# Side-chain changes in an antibody Fv modelled against a Vagococcus LytTR-type protein

The starting design was an antibody Fv directed at an HTH LytTR-type domain-containing protein from Vagococcus, and it sat on the target mainly through its heavy-chain loops. All structures and binding outcomes here were produced by a model, and none was measured.

Target sequence, possibly a single domain of the protein: MNTYVKVNNHISNATIHFLKNHLYITSHQGYFKGQTISLKCQDIYYVTSTSVFGGKQICFSYENTYYTLYTQGLGMADYFERHLGL

Starting design, numbered sequentially along each chain: VH: EVQLQQSGPGLVKPSQTLSLTCAISGDSISSKSYHWNWIRQSPSRGLEWLGRTYYRLSWTNDYAVSVKSRITINPDTSKNQFSLQLNSVTPEDTAVYYCARLTRFSSDSDHAIVMDVWGQGTMVTVSS VL: QAVVTQPASVSGSPGQSITISCTGTSSDVGLSGLISWYQQHPGKAPKLIIYEVSKRPSGISYRFSGSKSGNTASLTISGLQAEDEANYYCSSLGKDTSFGGGTKVTVL

Predicted structure:
């Protein structure tokens, strides 16, 4: 599933998927282009989902790095919320 | 407008359980945007975070190491409130107790994680 | 172990500017952008005045500004007024939730 992701101060288009209690983020541009970040879902903290104009912001932290998943449409938001336990 | 209203006794005897309640108006305790916290304040310790409750797979708690053996925080979704219980209190638990809402959002430059709404505070004295 | 430290007190005269420091350790949560500042008047709950190092919530005077350099965040109060006399707390909300020890501001 492709969307924009903010990692600390860096926004990029990325592929997002959940597999075996891990969240995988593969950036398609910028410094981390082509690299896959693997986050263990149980170690993700401060998880929130907030309605904003045009979608939802799904925010969380992992090892003092801050993540925002930007969503488009109800299906994408539901997919992220369910897999993050919201 | 979101408000947090605290209630509970201000005097507790040593070895008993301190019990406080925080009622939420203007928002839902079940909101996916917020985590619900208890903090206390004394002259000797300043502001001290005690714990939080939030929904993640189920209602979940995080507790400060210093109190984790004695503390329980419970959400009550039907009353839109959450409680603090601190067992086996001593005079060192004398403090002003606050509930607070933690909110999180992304901005132009970075993320915000803040306690933006606080209850009015409850002075709890632990004394014979 | 303290995650962040603040001076115990700072004073200034009406109309002056004062600065309160908040210093974190590099071994814990650091000061990577989650610094917030709270003002507390006697008998009142803390009130958020600065978030994300330098941003003001709605209704907070432009006299309050924040900055960060390295592991030190600063709150500056310009045009000091009597109502600014309060305690000020910095907070670093990494995985461990921590508040500074507080700084009492006195207006002379």
């Amino acid at each position: 599933m492709n969307t924009y992701v903010k990692v600390n101060n860096h926004i990029s288009n990325a592929t997002i998927h959940f597999l075996k209690n891990h969240l995988y983020i593969t950036s398609h541009q910028g410094y981390f282009k082509g690299q896959t970040i693997s986050l263990k879902c149980q170690d993700i903290y401060y998880v929130t989902s907030t309605s904003v104009f045009g979608g939802k912001q799904i925010c969380f932290s992992y090892e003092n790095t801050y993540y925002t998943l930007y969503t488009q449409g109800l299906g994408m938001a539901d997919y992220f919320e369910r897999h993050l336990g919201l | 407008e979101v408000q947090l209203q605290q209630s509970g006794p201000g005097l507790v005897k040593p070895s008993q359980t301190l019990s406080l309640t925080c009622a939420i108006s203007g928002d839902s305790i079940s909101s996916k945007s917020y985590h619900w916290n208890w903090i206390r304040q004394s002259p000797s310790r300043g502001l001290e975070w005690l714990g939080r409750t939030y929904y993640r797979l189920s209602w979940t708690n995080d507790y400060a190491v210093s109190v984790k053996s004695r503390i329980t925080i419970n959400p009550d979704t039907s009353k839109n409130q959450f409680s603090l219980q601190l067992n086996s209190v001593t005079p060192e638990d004398t403090a002003v107790y606050y509930c607070a809402r933690l909110t999180r959002f992304s901005s132009d430059s970075d993320h915000a994680i803040v306690m933006d709404v606080w209850g009015q505070g409850t002075m709890v004295t632990v004394s014979s | 172990q303290a995650v962040v430290t603040q001076p115990a007190s700072v004073s200034g005269s009406p109309g002056q500017s004062i600065t309160i420091s908040c210093t974190g350790t590099s071994s814990d949560v650091g000061l990577s952008g989650l610094i917030s500042w709270y003002q507390q008047h006697p008998g009142k709950a803390p009130k958020l005045i600065i978030y994300e190092v330098s941003k003001r919530p709605s209704g907070i005077s432009y006299r309050f500004s924040g900055s960060k350099s390295g592991n030190t965040a600063s709150l500056t109060i310009s045009g000091l007024q009597a109502e600014d006399e309060a305690n000020y707390y910095c907070s670093s909300l990494g995985k461990d939730t921590s508040f500074g020890g507080g700084t009492k501001v006195t207006v002379l």

Target Tyr46 lay at the centre, surrounded by heavy His35, Arg52, Leu102, Arg104 and Ile113 and by light Gly94 and Thr97. Heavy His111, heavy Ile113 and light Leu34 rested against target Tyr66. Elsewhere, heavy Lys32 formed a salt bridge with target Glu81, and heavy Arg56 hydrogen-bonded to the target backbone at Cys41, Ile44 and Leu84.

## 1. Heavy R104H

In CDR-H3, Arg104 lay against target Tyr46, Thr48, Cys59 and Phe60, hydrogen-bonding to Ser61 and to the backbones of Tyr46 and Phe60. Predicted affinity increased with histidine, and this variant became the incumbent. His104 kept the packing and the Tyr46 bond but gave up the other hydrogen bonds. A compact ring may have filled the site at a lower cost in flexibility than arginine's long chain.

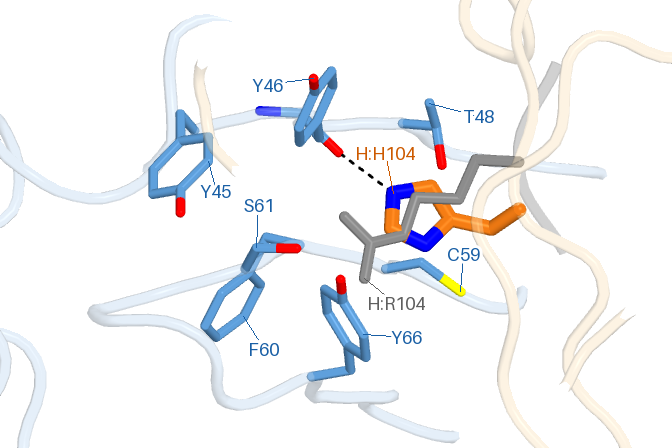
Heavy R104H, with the old side chain gray, the new one orange and target residues, including Tyr46, Thr48, Cys59 and Phe60, blue. The close-ups each come from a single predicted structure, whose polar contacts are dashed; the text follows the consensus of the predictions, so the two can differ.

## 2. Heavy S109T

Ser109 of CDR-H3 only grazed target Asn9. The change was predicted to be neutral and was not kept. Threonine brushed target Lys6 and Asn9, probably too lightly for its extra methyl group to matter.

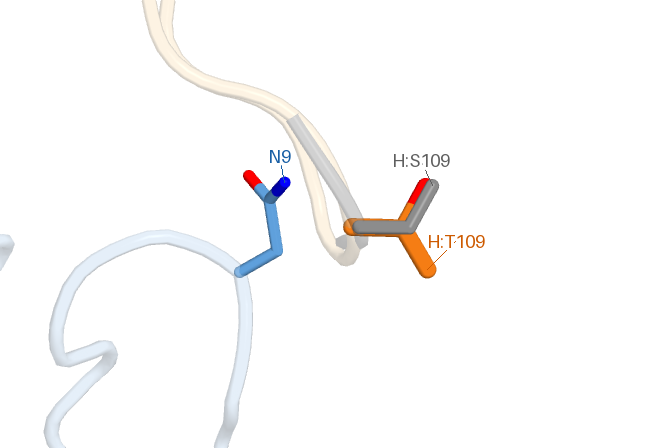
Heavy S109T beside target Asn9.

## 3. Heavy H104N

The incumbent's His104 contacted target Tyr46, Thr48, Cys59 and Phe60 and bonded to the Tyr46 backbone. Asparagine gave a far poorer predicted binder, so histidine stayed. Asn104 touched Tyr46 and bonded to the target Val47 backbone, but lost the remaining packing. The pose shifted, bringing some new contacts while separating heavy Lys32 from target Ser49. Asparagine was probably too small and polar to cover the surface that histidine and arginine had both spanned.

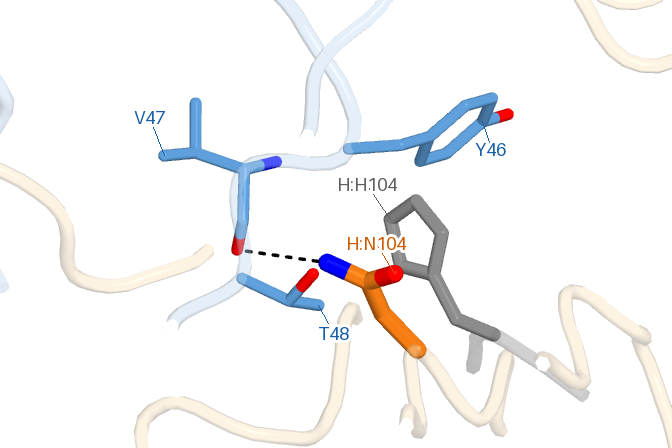
Heavy H104N with target Tyr46, Val47 and Thr48, the old binder superimposed on the new pose.

## 4. Light L93F

In the incumbent, Leu93 of CDR-L3 hydrogen-bonded through its backbone to target Tyr66. Phenylalanine was predicted to be beneficial and was carried forward alongside heavy R104H. The backbone bond gave way to packing against target Tyr46, suggesting that an aromatic neighbour for this central tyrosine was worth more than the lost bond.

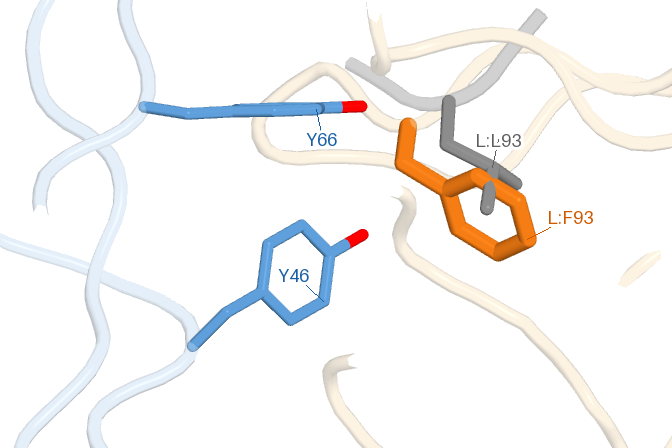
Light L93F with target Tyr46 and Tyr66.

## 5. Heavy L57Q

Leu57 of CDR-H2 rested on target Gly85, and their backbones shared a hydrogen bond. Predicted affinity was essentially unchanged, and the incumbent stood. Glutamine preserved both interactions, which apparently did not require a hydrophobic side chain.

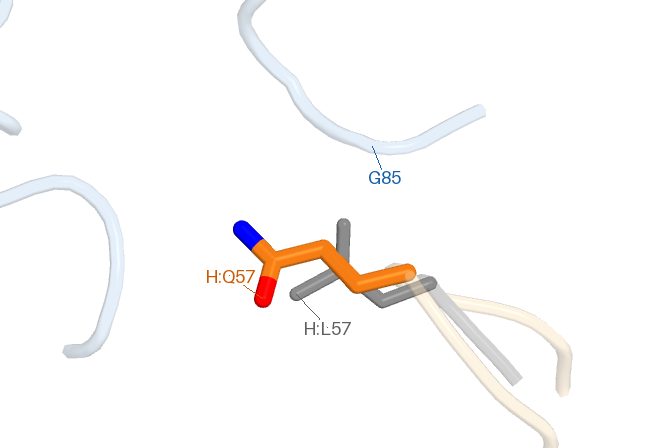
Heavy L57Q beside target Gly85.

## 6. Light G94Y

The backbone of Gly94 in CDR-L3 hydrogen-bonded to target Tyr46. The tyrosine variant was neither a better nor a poorer predicted binder and was set aside. Tyr94 lost that bond and leaned against target Glu63 and Asn64, so gain and loss may have cancelled.

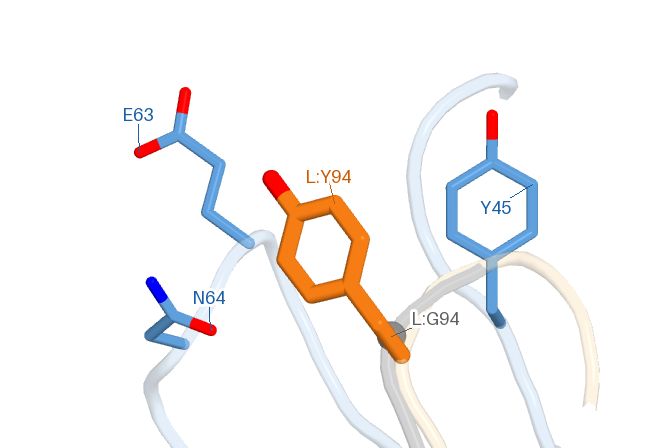
Light G94Y with target Tyr45, Glu63 and Asn64.

## 7. Heavy L57S

Leu57 still met target Gly85 through packing and a backbone hydrogen bond. Serine was predicted to be neutral, and leucine was retained. The packing disappeared while the bond survived. Together with the glutamine variant, this suggested that the position contributed chiefly through its main chain.

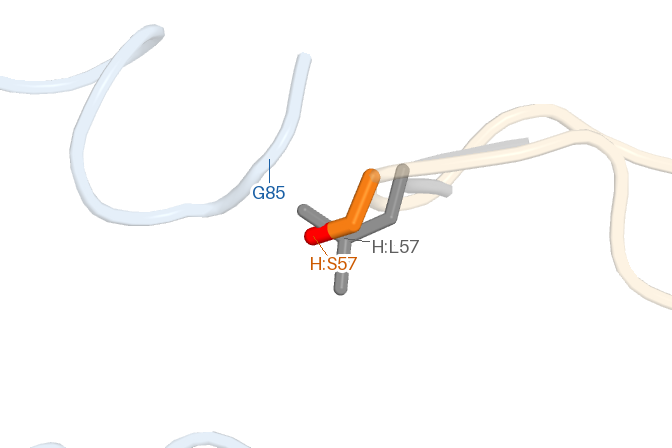
Heavy L57S beside target Gly85.

## 8. Heavy S33G

In CDR-H1, Ser33 hydrogen-bonded to target Thr50 and to the backbone of target Ser49. Predicted affinity decreased with glycine, and the change was dropped. Gly33 only skimmed target Thr48, Ser49 and Thr50, and heavy His35 lost its bond to the target Val47 backbone. Removal of the hydroxyl was the likely cause, perhaps compounded by a more flexible loop.

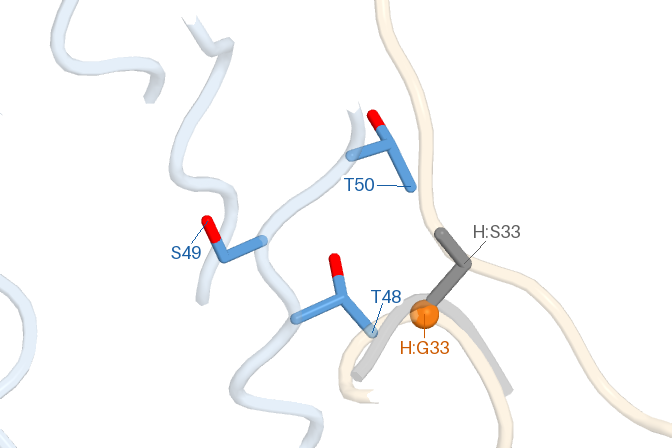
Heavy S33G with target Thr48, Ser49 and Thr50.

## 9. Heavy I113L

Ile113 of CDR-H3 sat against both target Tyr46 and Tyr66. Leucine left predicted affinity about level and was not adopted. It reached both tyrosines, as might be expected of an equally sized aliphatic residue. Elsewhere, heavy Tyr55 gained contact with target Leu86, while light Thr97 lost its bond to target Tyr46.

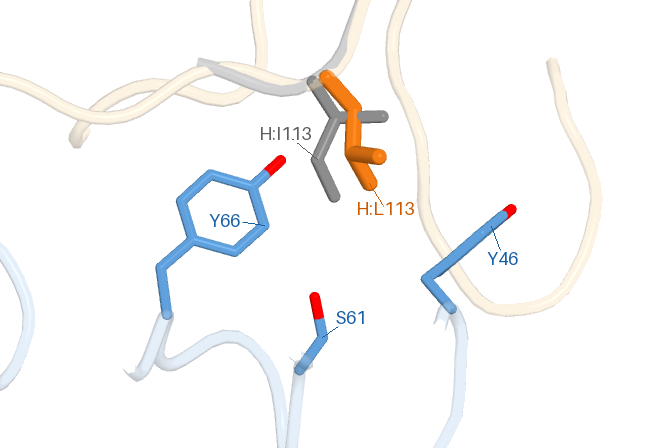
Heavy I113L with target Tyr46, Ser61 and Tyr66.

## 10. Light I35P

Ile35 of CDR-L1 had no lasting contact with the target. The change was predicted to be neutral, leaving the incumbent in place. Proline likewise stayed clear of the target, and its backbone constraint appeared to be tolerated.

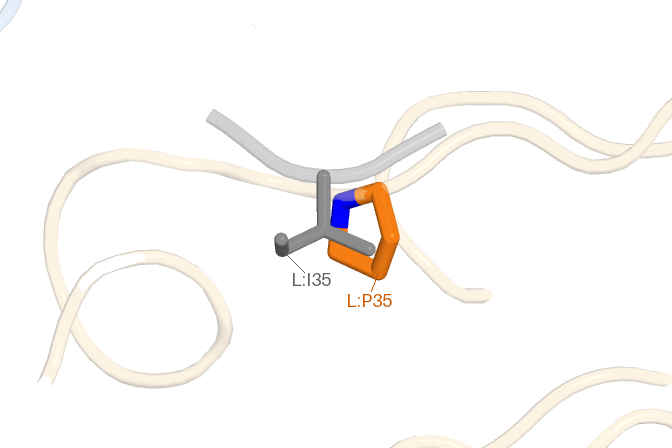
Light I35P, with no target residue near enough to draw.

## 11. Heavy I113Q

Ile113 bridged target Tyr46 and Tyr66 in the incumbent. With glutamine, predicted affinity decreased sharply, and isoleucine was kept. Gln113 held on to Tyr46 but not Tyr66. A polar amide was probably ill suited to a space between aromatic rings that had accepted either aliphatic side chain.

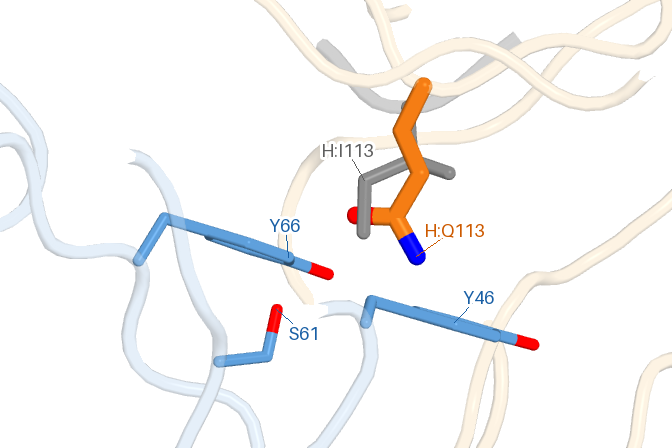
Heavy I113Q with target Tyr46, Ser61 and Tyr66.

## 12. Light K95M

Lys95 of CDR-L3 lay along target Tyr45. Methionine yielded a comparable predicted binder and was not carried forward. It made the same contact, implying that the length of the side chain mattered more than its charge.

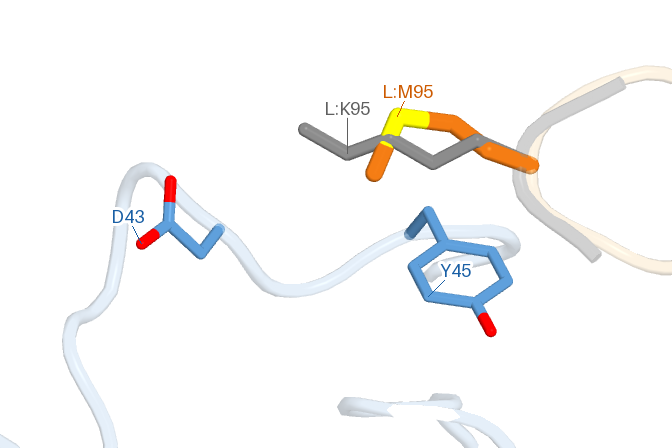
Light K95M with target Asp43 and Tyr45.

## 13. Heavy I113W

This variant placed tryptophan where Ile113 touched target Tyr46 and Tyr66. It was predicted to be strongly deleterious and was discarded. Trp113 kept both tyrosines and also reached target Cys59 and Phe60, while heavy Ser109 gained a backbone bond to target Lys6. However, heavy His35 and His104 lost their bonds to the target backbone, and His104 parted from Phe60. The bulky ring seemed to win its contacts by displacing its neighbours.

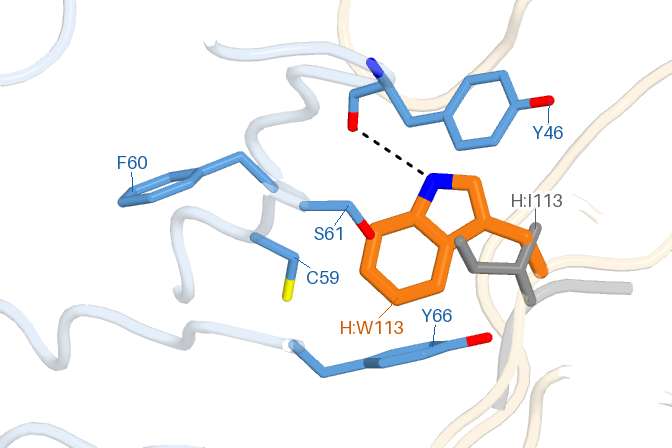
Heavy I113W with target Tyr46, Cys59, Phe60 and Tyr66.

## 14. Heavy R52F

Arg52 of CDR-H2 both pressed against and hydrogen-bonded to target Tyr46. The phenylalanine variant was a much poorer predicted binder, so arginine remained. Phe52 kept only the packing. Hydrogen bonds from heavy His35, heavy Arg56 and light Gly94 to target Val47, Cys41 and Tyr46, respectively, also vanished, although heavy Tyr54 newly engaged target Val47 and Leu86. Arginine probably supported a polar network that a nonpolar ring could not sustain.

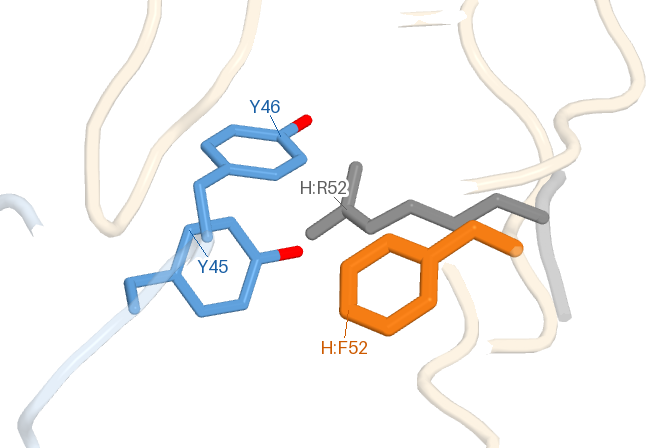
Heavy R52F with target Tyr45 and Tyr46.

## 15. Light S32G

Ser32 of CDR-L1 made only glancing contact with target Tyr66. Predicted affinity held steady with glycine, and the incumbent was unchanged. Gly32 formed a backbone hydrogen bond to Tyr66, which evidently brought little net gain.

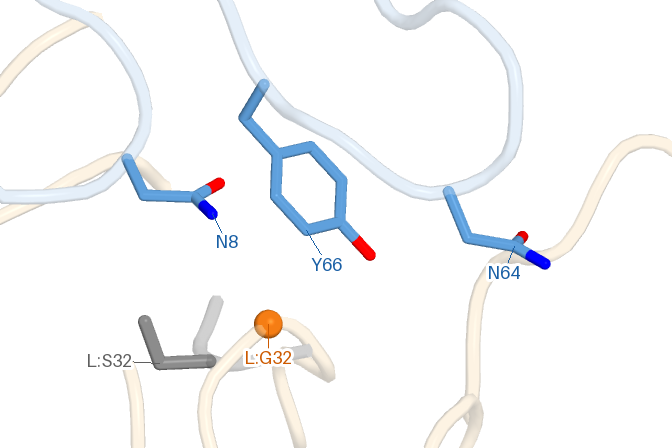
Light S32G with target Asn8, Asn64 and Tyr66.

## 16. Heavy Y34M

Tyr34 of CDR-H1 did not consistently touch the target. Methionine caused a large decrease in predicted affinity and was rejected. Met34 made no lasting contact either, but neighbouring heavy Ser33 lost its hydrogen bonds to target Ser49 and Thr50. The tyrosine may have braced the loop in the shape those bonds required.

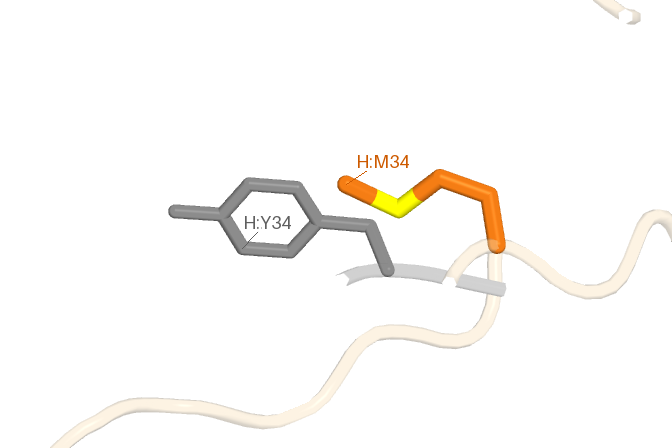
Heavy Y34M, with no target residue near enough to draw.

## The final design and what the predictions favored

The best design combined heavy R104H with light L93F. It was a better predicted binder than the starting Fv, and its interface was modelled with confidence.

Final design: VH: EVQLQQSGPGLVKPSQTLSLTCAISGDSISSKSYHWNWIRQSPSRGLEWLGRTYYRLSWTNDYAVSVKSRITINPDTSKNQFSLQLNSVTPEDTAVYYCARLTHFSSDSDHAIVMDVWGQGTMVTVSS VL: QAVVTQPASVSGSPGQSITISCTGTSSDVGLSGLISWYQQHPGKAPKLIIYEVSKRPSGISYRFSGSKSGNTASLTISGLQAEDEANYYCSSFGKDTSFGGGTKVTVL

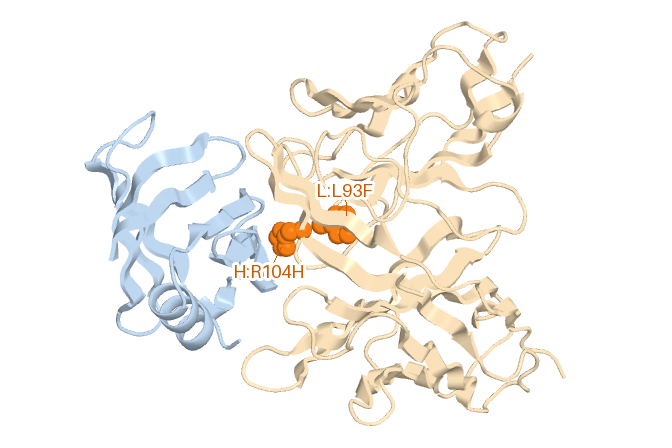
The final complex, with the target pale blue, the binder pale orange and the side chains changed by heavy R104H and light L93F as orange spheres.

The predictions favored enclosing target Tyr46 with both packing and hydrogen bonds. Among the residues tried, this meant histidine at heavy 104, aromatic phenylalanine at light 93, hydrogen-bonding arginine at heavy 52, and a medium aliphatic residue at heavy 113 that also reached target Tyr66. In CDR-H1, they favored the hydroxyl of heavy Ser33 facing target Ser49 and Thr50, with heavy Tyr34 as its likely support. Heavy Lys32, His35, Arg56 and His111 also carried contacts, but were not varied.

Heavy 57 and 109 and light 32, 35, 94 and 95 tolerated the changes tried without predicted benefit. The predictions argued against a small amide at heavy 104, a polar or oversized residue at heavy 113, a nonpolar ring at heavy 52, and loss of the heavy Ser33 hydroxyl or Tyr34 ring. Added contacts alone did not ensure higher predicted affinity, particularly when existing hydrogen bonds to the target backbone around Tyr46 were lost.